# Designing a nanobody against ArdA

The target is the antirestriction protein ArdA from Paenibacillus flagellatus.

Target sequence: MVEIKVYISNLAKYNDGELVGDWITLPTDSEILESFIEKILGEDDEYAIHDYEAFFSIYEFDNPYKLNELLQQLKSYDSRLIQSLFYNLSSLEDVLRVLGSGEYSCYYDMESMQDVGL

Starting nanobody, numbered sequentially along the chain: QVQLVESGGGLVQAGGSLRLSCAASGFTSNRLYMAWYRQAPGKEREWVAAILTGIGVIRYADSVKGRFTISRDNAKNTVYLQMNSLKPEDTAVYYCNVKELDPSRRSEDYWGQGTQVTVSA

All structures and binding effects described here are computed predictions, not experimental measurements.

## Design 1: L52Y, K99S, P103E

After L52Y, K99S and P103E, the predicted affinity for the target is lower. In the parent sequence, the best design so far, Leu52 in CDR2 packs against target Tyr14 and His50. In CDR3, Lys99 grazes target Leu19 and Pro103 rests on target Trp23. The variant has no reliable binding pose, and the loss cannot be assigned to any one substitution.

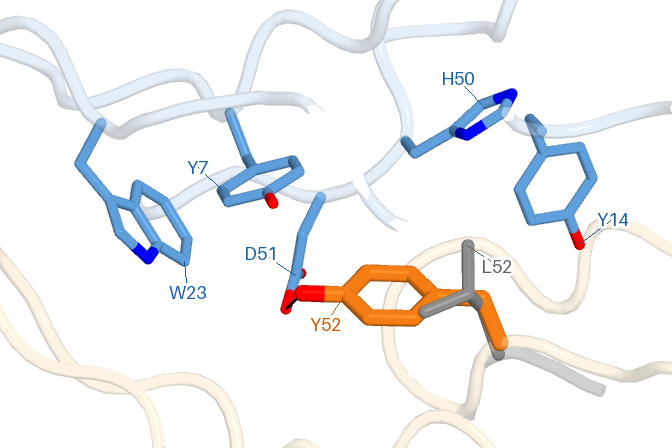
L52Y near target Tyr14 and His50, with the old side chain gray, the new one orange and target residues blue. The close-ups each come from a single predicted structure, whose polar contacts are dashed; the text goes by what most predictions agree on, which may be fewer bonds.

## Design 2: P103F

For the P103F variant, the predicted binding affinity holds roughly steady. Phenylalanine keeps proline's contact with target Trp23 and also reaches target Lys5. The extra packing apparently adds little, and the parent sequence is kept.

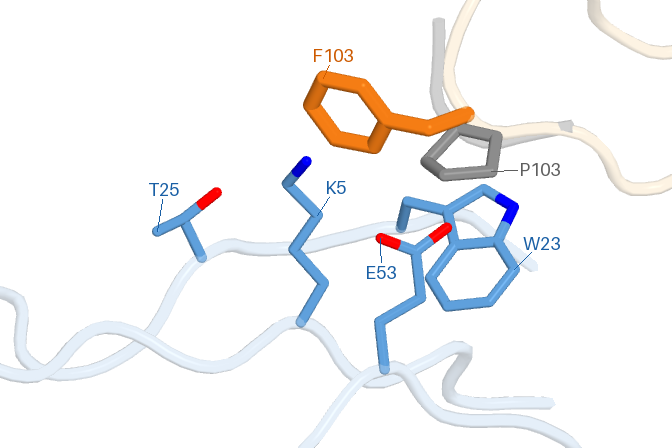
P103F beside target Lys5 and Trp23.

## Design 3: R59F

Following R59F, the modelled complex shows impaired binding. Arg59 in CDR2 packs on target Tyr14, hydrogen-bonds to target Asn15 and forms a salt bridge with target Glu60. Phenylalanine can supply neither polar interaction, which may be why its placement is uncertain. Arg59 stays.

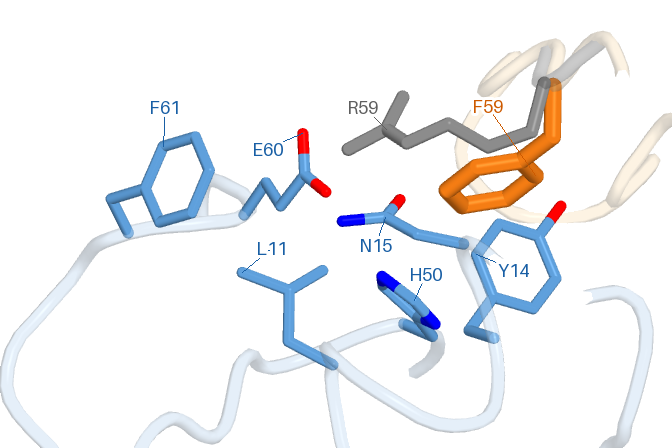
R59F, laid onto the earlier design's pose, near target Tyr14, Asn15 and Glu60.

## Design 4: Y33S

After Y33S, the computed affinity is lower. Tyr33 in CDR1 packs against target Tyr14 and Leu19 and hydrogen-bonds to the backbone of target Gly17. Serine also has a hydroxyl, but probably lacks the reach and surface to do either job. No dependable pose emerges, and tyrosine is retained.

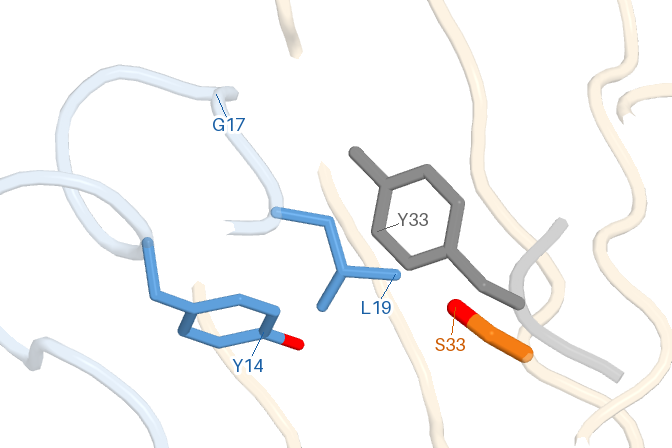
Y33S near target Tyr14, Gly17 and Leu19.

## Design 5: L101I

For the L101I variant, the predicted binding affinity improves. Leu101 in CDR3 packs on target Tyr7 and Leu19. Isoleucine keeps the first contact and loses the second, while its backbone gains a hydrogen bond to target Trp23. Branching closer to the main chain may position the loop for that bond. This design becomes the parent sequence.

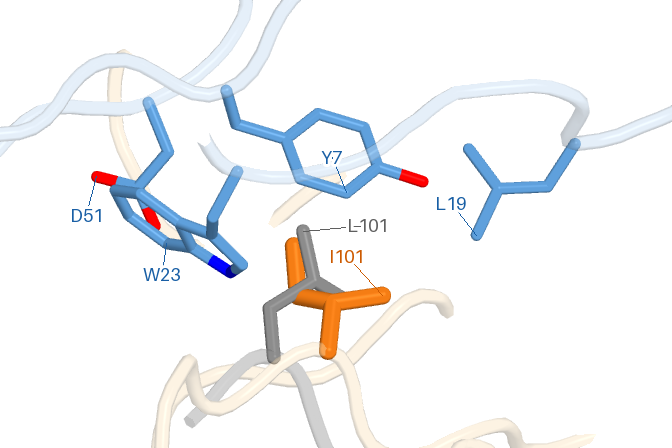
L101I among target Tyr7, Leu19 and Trp23.

## Design 6: Y33S

Following Y33S, now alongside Ile101, the modelled complex shows severely impaired binding, and its geometry is again unresolved. Tyr33 makes the same contacts with target Tyr14, Leu19 and Gly17 in this parent sequence, so the CDR3 change does not appear to make it dispensable.

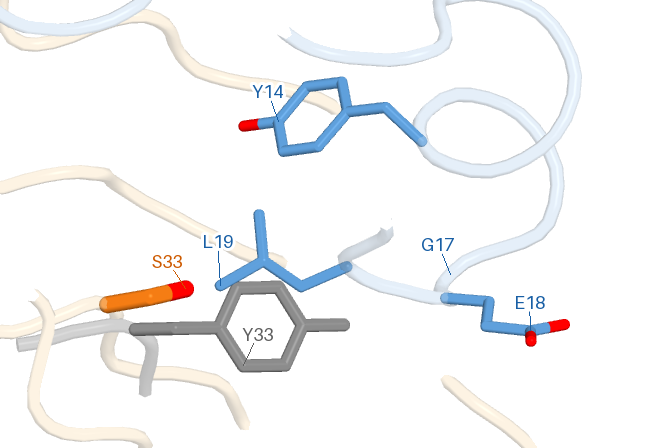
Y33S near target Tyr14, Gly17 and Leu19.

## Design 7: R31N, Y33R, A50T

After R31N, Y33R and A50T, the predicted affinity is much lower. Arg31 in CDR1 packs on target Trp23 and Glu53 and forms salt bridges with target Asp51 and Glu53, which neutral asparagine cannot do. The design also removes the binder's Tyr33 ring and enlarges its Ala50, a CDR2 residue just brushing target Tyr14. Any of these could contribute to the lack of a trustworthy pose, and none is kept.

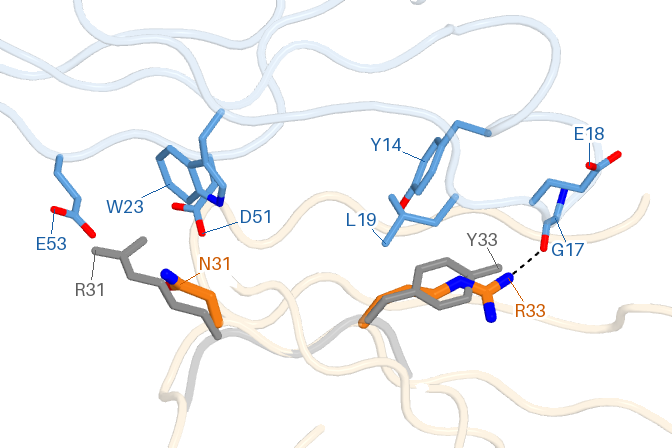
R31N and Y33R near target Tyr14, Leu19, Asp51 and Glu53.

## Design 8: G54L

For the G54L variant, the computed binding affinity declines. Gly54 in CDR2 makes only glancing contact with target His50 and Asp51. Leucine may fit this spot poorly or disturb the loop, but without a credible pose the contacts cannot tell us. The parent sequence stands.

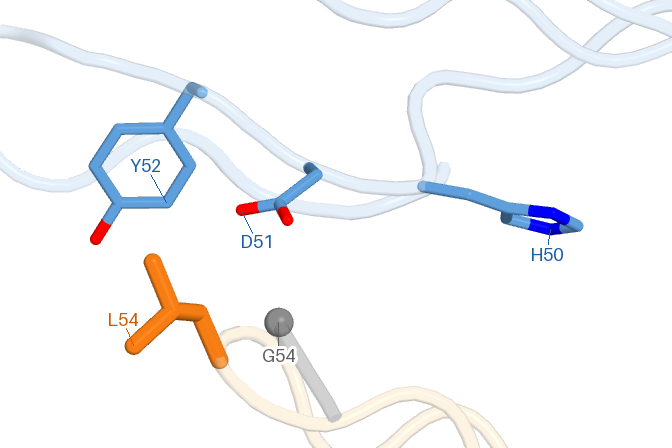
G54L near target His50, Asp51 and Tyr52.

## Design 9: G54D

Following G54D, the modelled complex shows greatly impaired binding. The substitution would put a negative charge beside target Asp51, where glycine has no side chain at all. Repulsion is a plausible cause, although the variant cannot be placed with confidence. It is discarded.

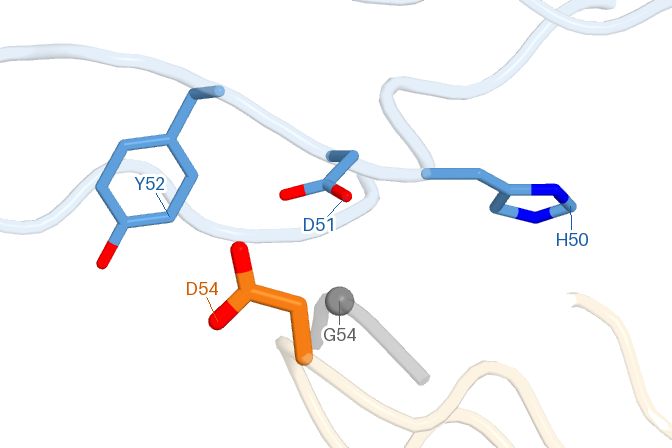
G54D near target His50, Asp51 and Tyr52.

## Design 10: A50I

After A50I, the predicted affinity is far lower, with no well-defined pose. The binder's Ala50 lies at the edge of contact with target Tyr14. A larger, branched side chain may crowd that ring or the binder residues around it, so a light contact need not mean spare room. Alanine stays.

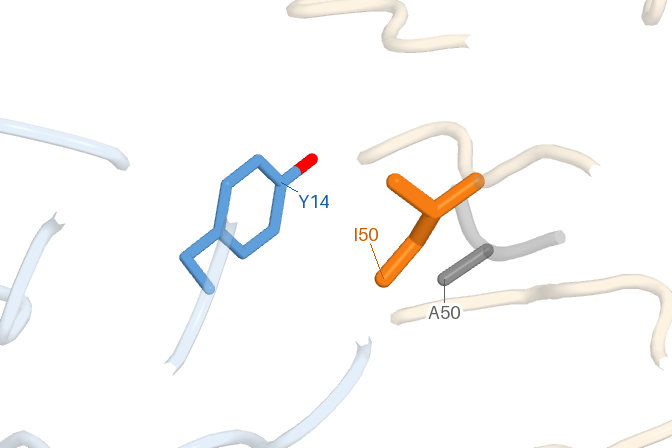
A50I beside target Tyr14.

## Design 11: L52F

For the L52F variant, the predicted binding affinity holds about steady. In this parent sequence, Leu52 packs on target Tyr14, Leu19 and His50. Phenylalanine keeps all three and adds target Tyr7, but the binder's Tyr33 loses its hydrogen bond to the backbone of target Gly17. Gain and loss may cancel, and leucine is retained.

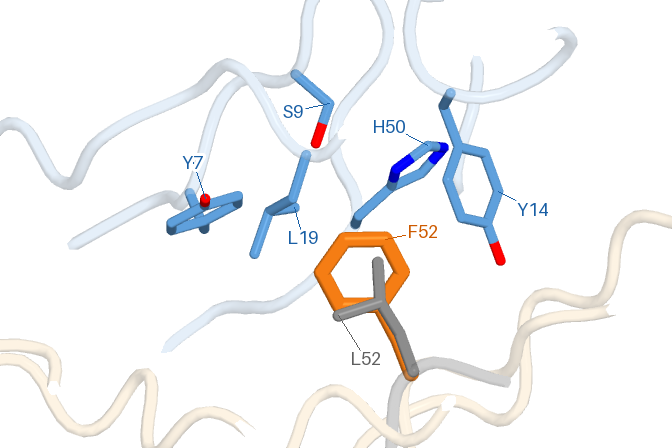
L52F among target Tyr7, Tyr14, Leu19 and His50.

## Design 12: Y33N

Following Y33N, the modelled complex shows sharply impaired binding and no convincing arrangement. Asparagine can form hydrogen bonds but, like serine, is short and polar. This position seems to need tyrosine's ability to cover target Tyr14 and Leu19 while reaching target Gly17. The parent sequence is unchanged.

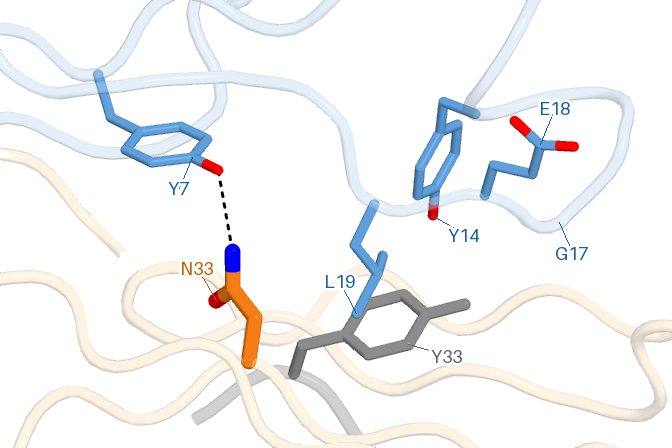
Y33N near target Tyr14, Gly17 and Leu19.

## Design 13: G54F, I101L, S107P

After G54F, I101L and S107P, the predicted affinity is higher. Phe54 packs against target Asp51 and Tyr52, where glycine offered little. The restored Leu101 packs on target Tyr7, Leu19 and Asp51, without Ile101's backbone bond to target Trp23. Neither serine nor proline at CDR3 position 107 contacts the target consistently. Meanwhile, the binder's Arg31 stops packing on target Trp23 and Glu53, and its Leu52 leaves target Leu19.

Position 54 can evidently hold a large residue, and a flat ring may suit it better than leucine does, but the gain belongs to the three substitutions together. All are carried into the new parent sequence.

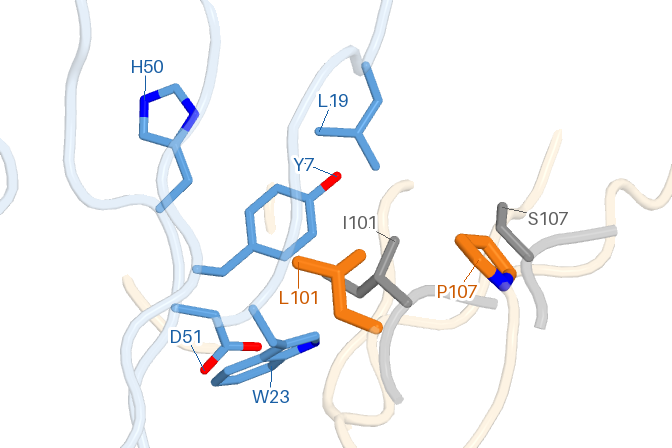
I101L and S107P, with target Tyr7, Leu19, Trp23 and Asp51.

## Design 14: I51Y

For the I51Y variant, the computed binding affinity declines. Both isoleucine and tyrosine at this CDR2 position only skim target Tyr14, and the binder's Ala50 actually gains packing on that ring. The contacts do not explain the decline. Ile51 stays.

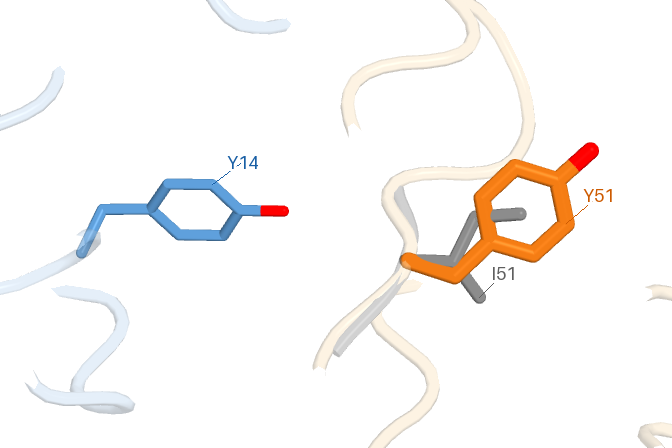
I51Y near target Tyr14.

## Design 15: R59Y

Following R59Y, the modelled complex shows heavily impaired binding, with its pose in doubt. Here Arg59 packs on target Tyr14 and Asn15, hydrogen-bonds to the latter and pairs with target Glu60. Tyrosine has a hydroxyl but, like phenylalanine, no positive charge, which suggests that the salt bridge matters. Arginine is kept.

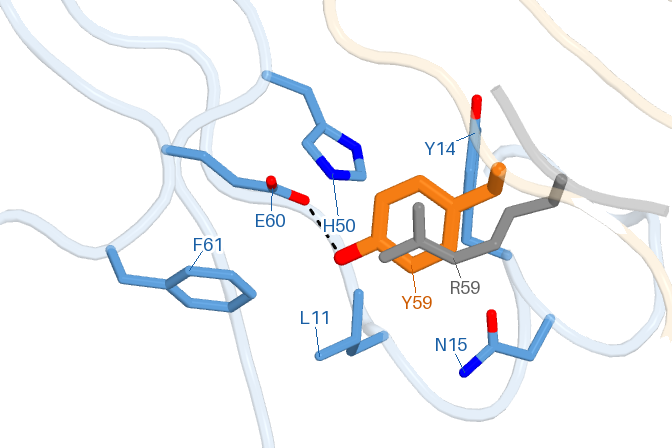
R59Y near target Tyr14, Asn15 and Glu60.

## Design 16: L101I

After L101I, the predicted affinity is lower. Isoleucine regains the backbone hydrogen bond to target Trp23 and still touches target Asp51, but loses both Tyr7 and Leu19 on the target. In design 5 the same substitution preserved the Tyr7 contact, which may explain the opposite result. The preference here depends on the surrounding sequence, and Leu101 stays.

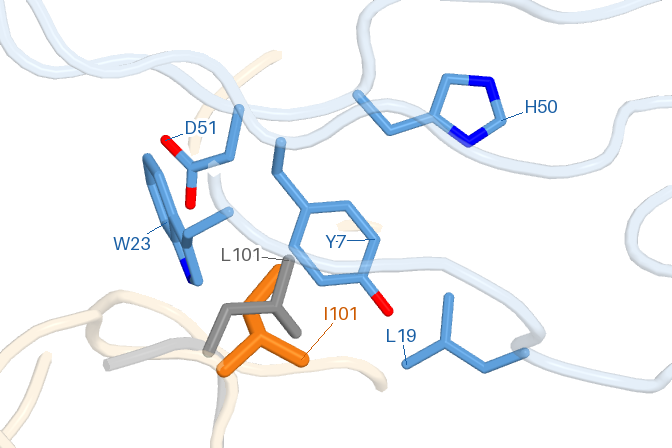
L101I among target Tyr7, Leu19, Trp23 and Asp51.

## Design 17: I55M

For the I55M variant, the predicted binding affinity improves greatly. In the parent sequence, Ile55 in CDR2 packs only on target His50. Methionine reaches target Ile49, His50, Asp51, Tyr52, Tyr59 and Glu60, probably because its long, flexible side chain can follow the surface across the strand and nearby loop.

Elsewhere, the binder's Ala50 packs on target Tyr14, and its Leu52 gains a backbone hydrogen bond to that residue and regains target Leu19. Lost are the hydrogen bond from framework Tyr37 to the target Gly17 backbone, Lys99's packing on target Leu19 and Leu101's on target Asp51. The substitution is carried forward.

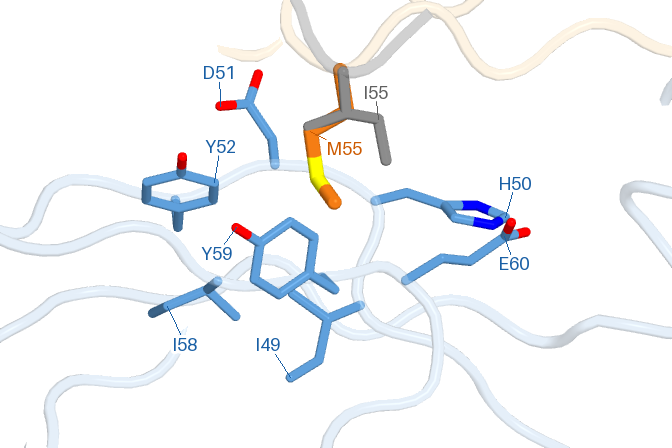
I55M among target Ile49, His50, Asp51, Tyr52, Tyr59 and Glu60.

## What this target wants from a binder

Design 17 is the best overall, with a confidently modelled interface and much stronger predicted binding than the start. It carries G54F, I55M and S107P.

Final sequence: QVQLVESGGGLVQAGGSLRLSCAASGFTSNRLYMAWYRQAPGKEREWVAAILTFMGVIRYADSVKGRFTISRDNAKNTVYLQMNSLKPEDTAVYYCNVKELDPSRRPEDYWGQGTQVTVSA

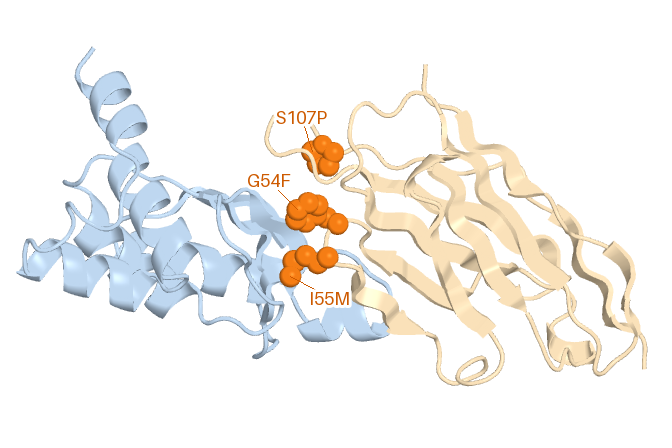
The final complex, with the target pale blue, the binder pale orange and side chains that differ from the start as orange spheres.

The predictions favor a binder that surrounds target Tyr14 and neighboring Leu19. Tyr33 covers both and bonds to the target Gly17 backbone, supported by a small Ala50, a hydrophobic Leu52 and Val57. Framework Trp47 lies against target Asn15 through Gly17.

Along the target strand from Ile49 to Glu53, they favor flexible, nonpolar methionine at binder position 55, with Phe54 beside it, although that ring is never tested alone. Positive charges meet the target's acidic residues: Arg31 pairs with target Asp51, and Arg59 with target Glu60. In CDR3, Leu101 suits target Tyr7 and Leu19 in this background, while Pro103 rests on target Lys5 and Trp23.

The predictions disfavor short polar residues at binder position 33, isoleucine at 50, tyrosine at 51, leucine or especially aspartate at 54, and neutral aromatics at 59. Phenylalanine at 52 or 103 adds contact without a clear predicted gain.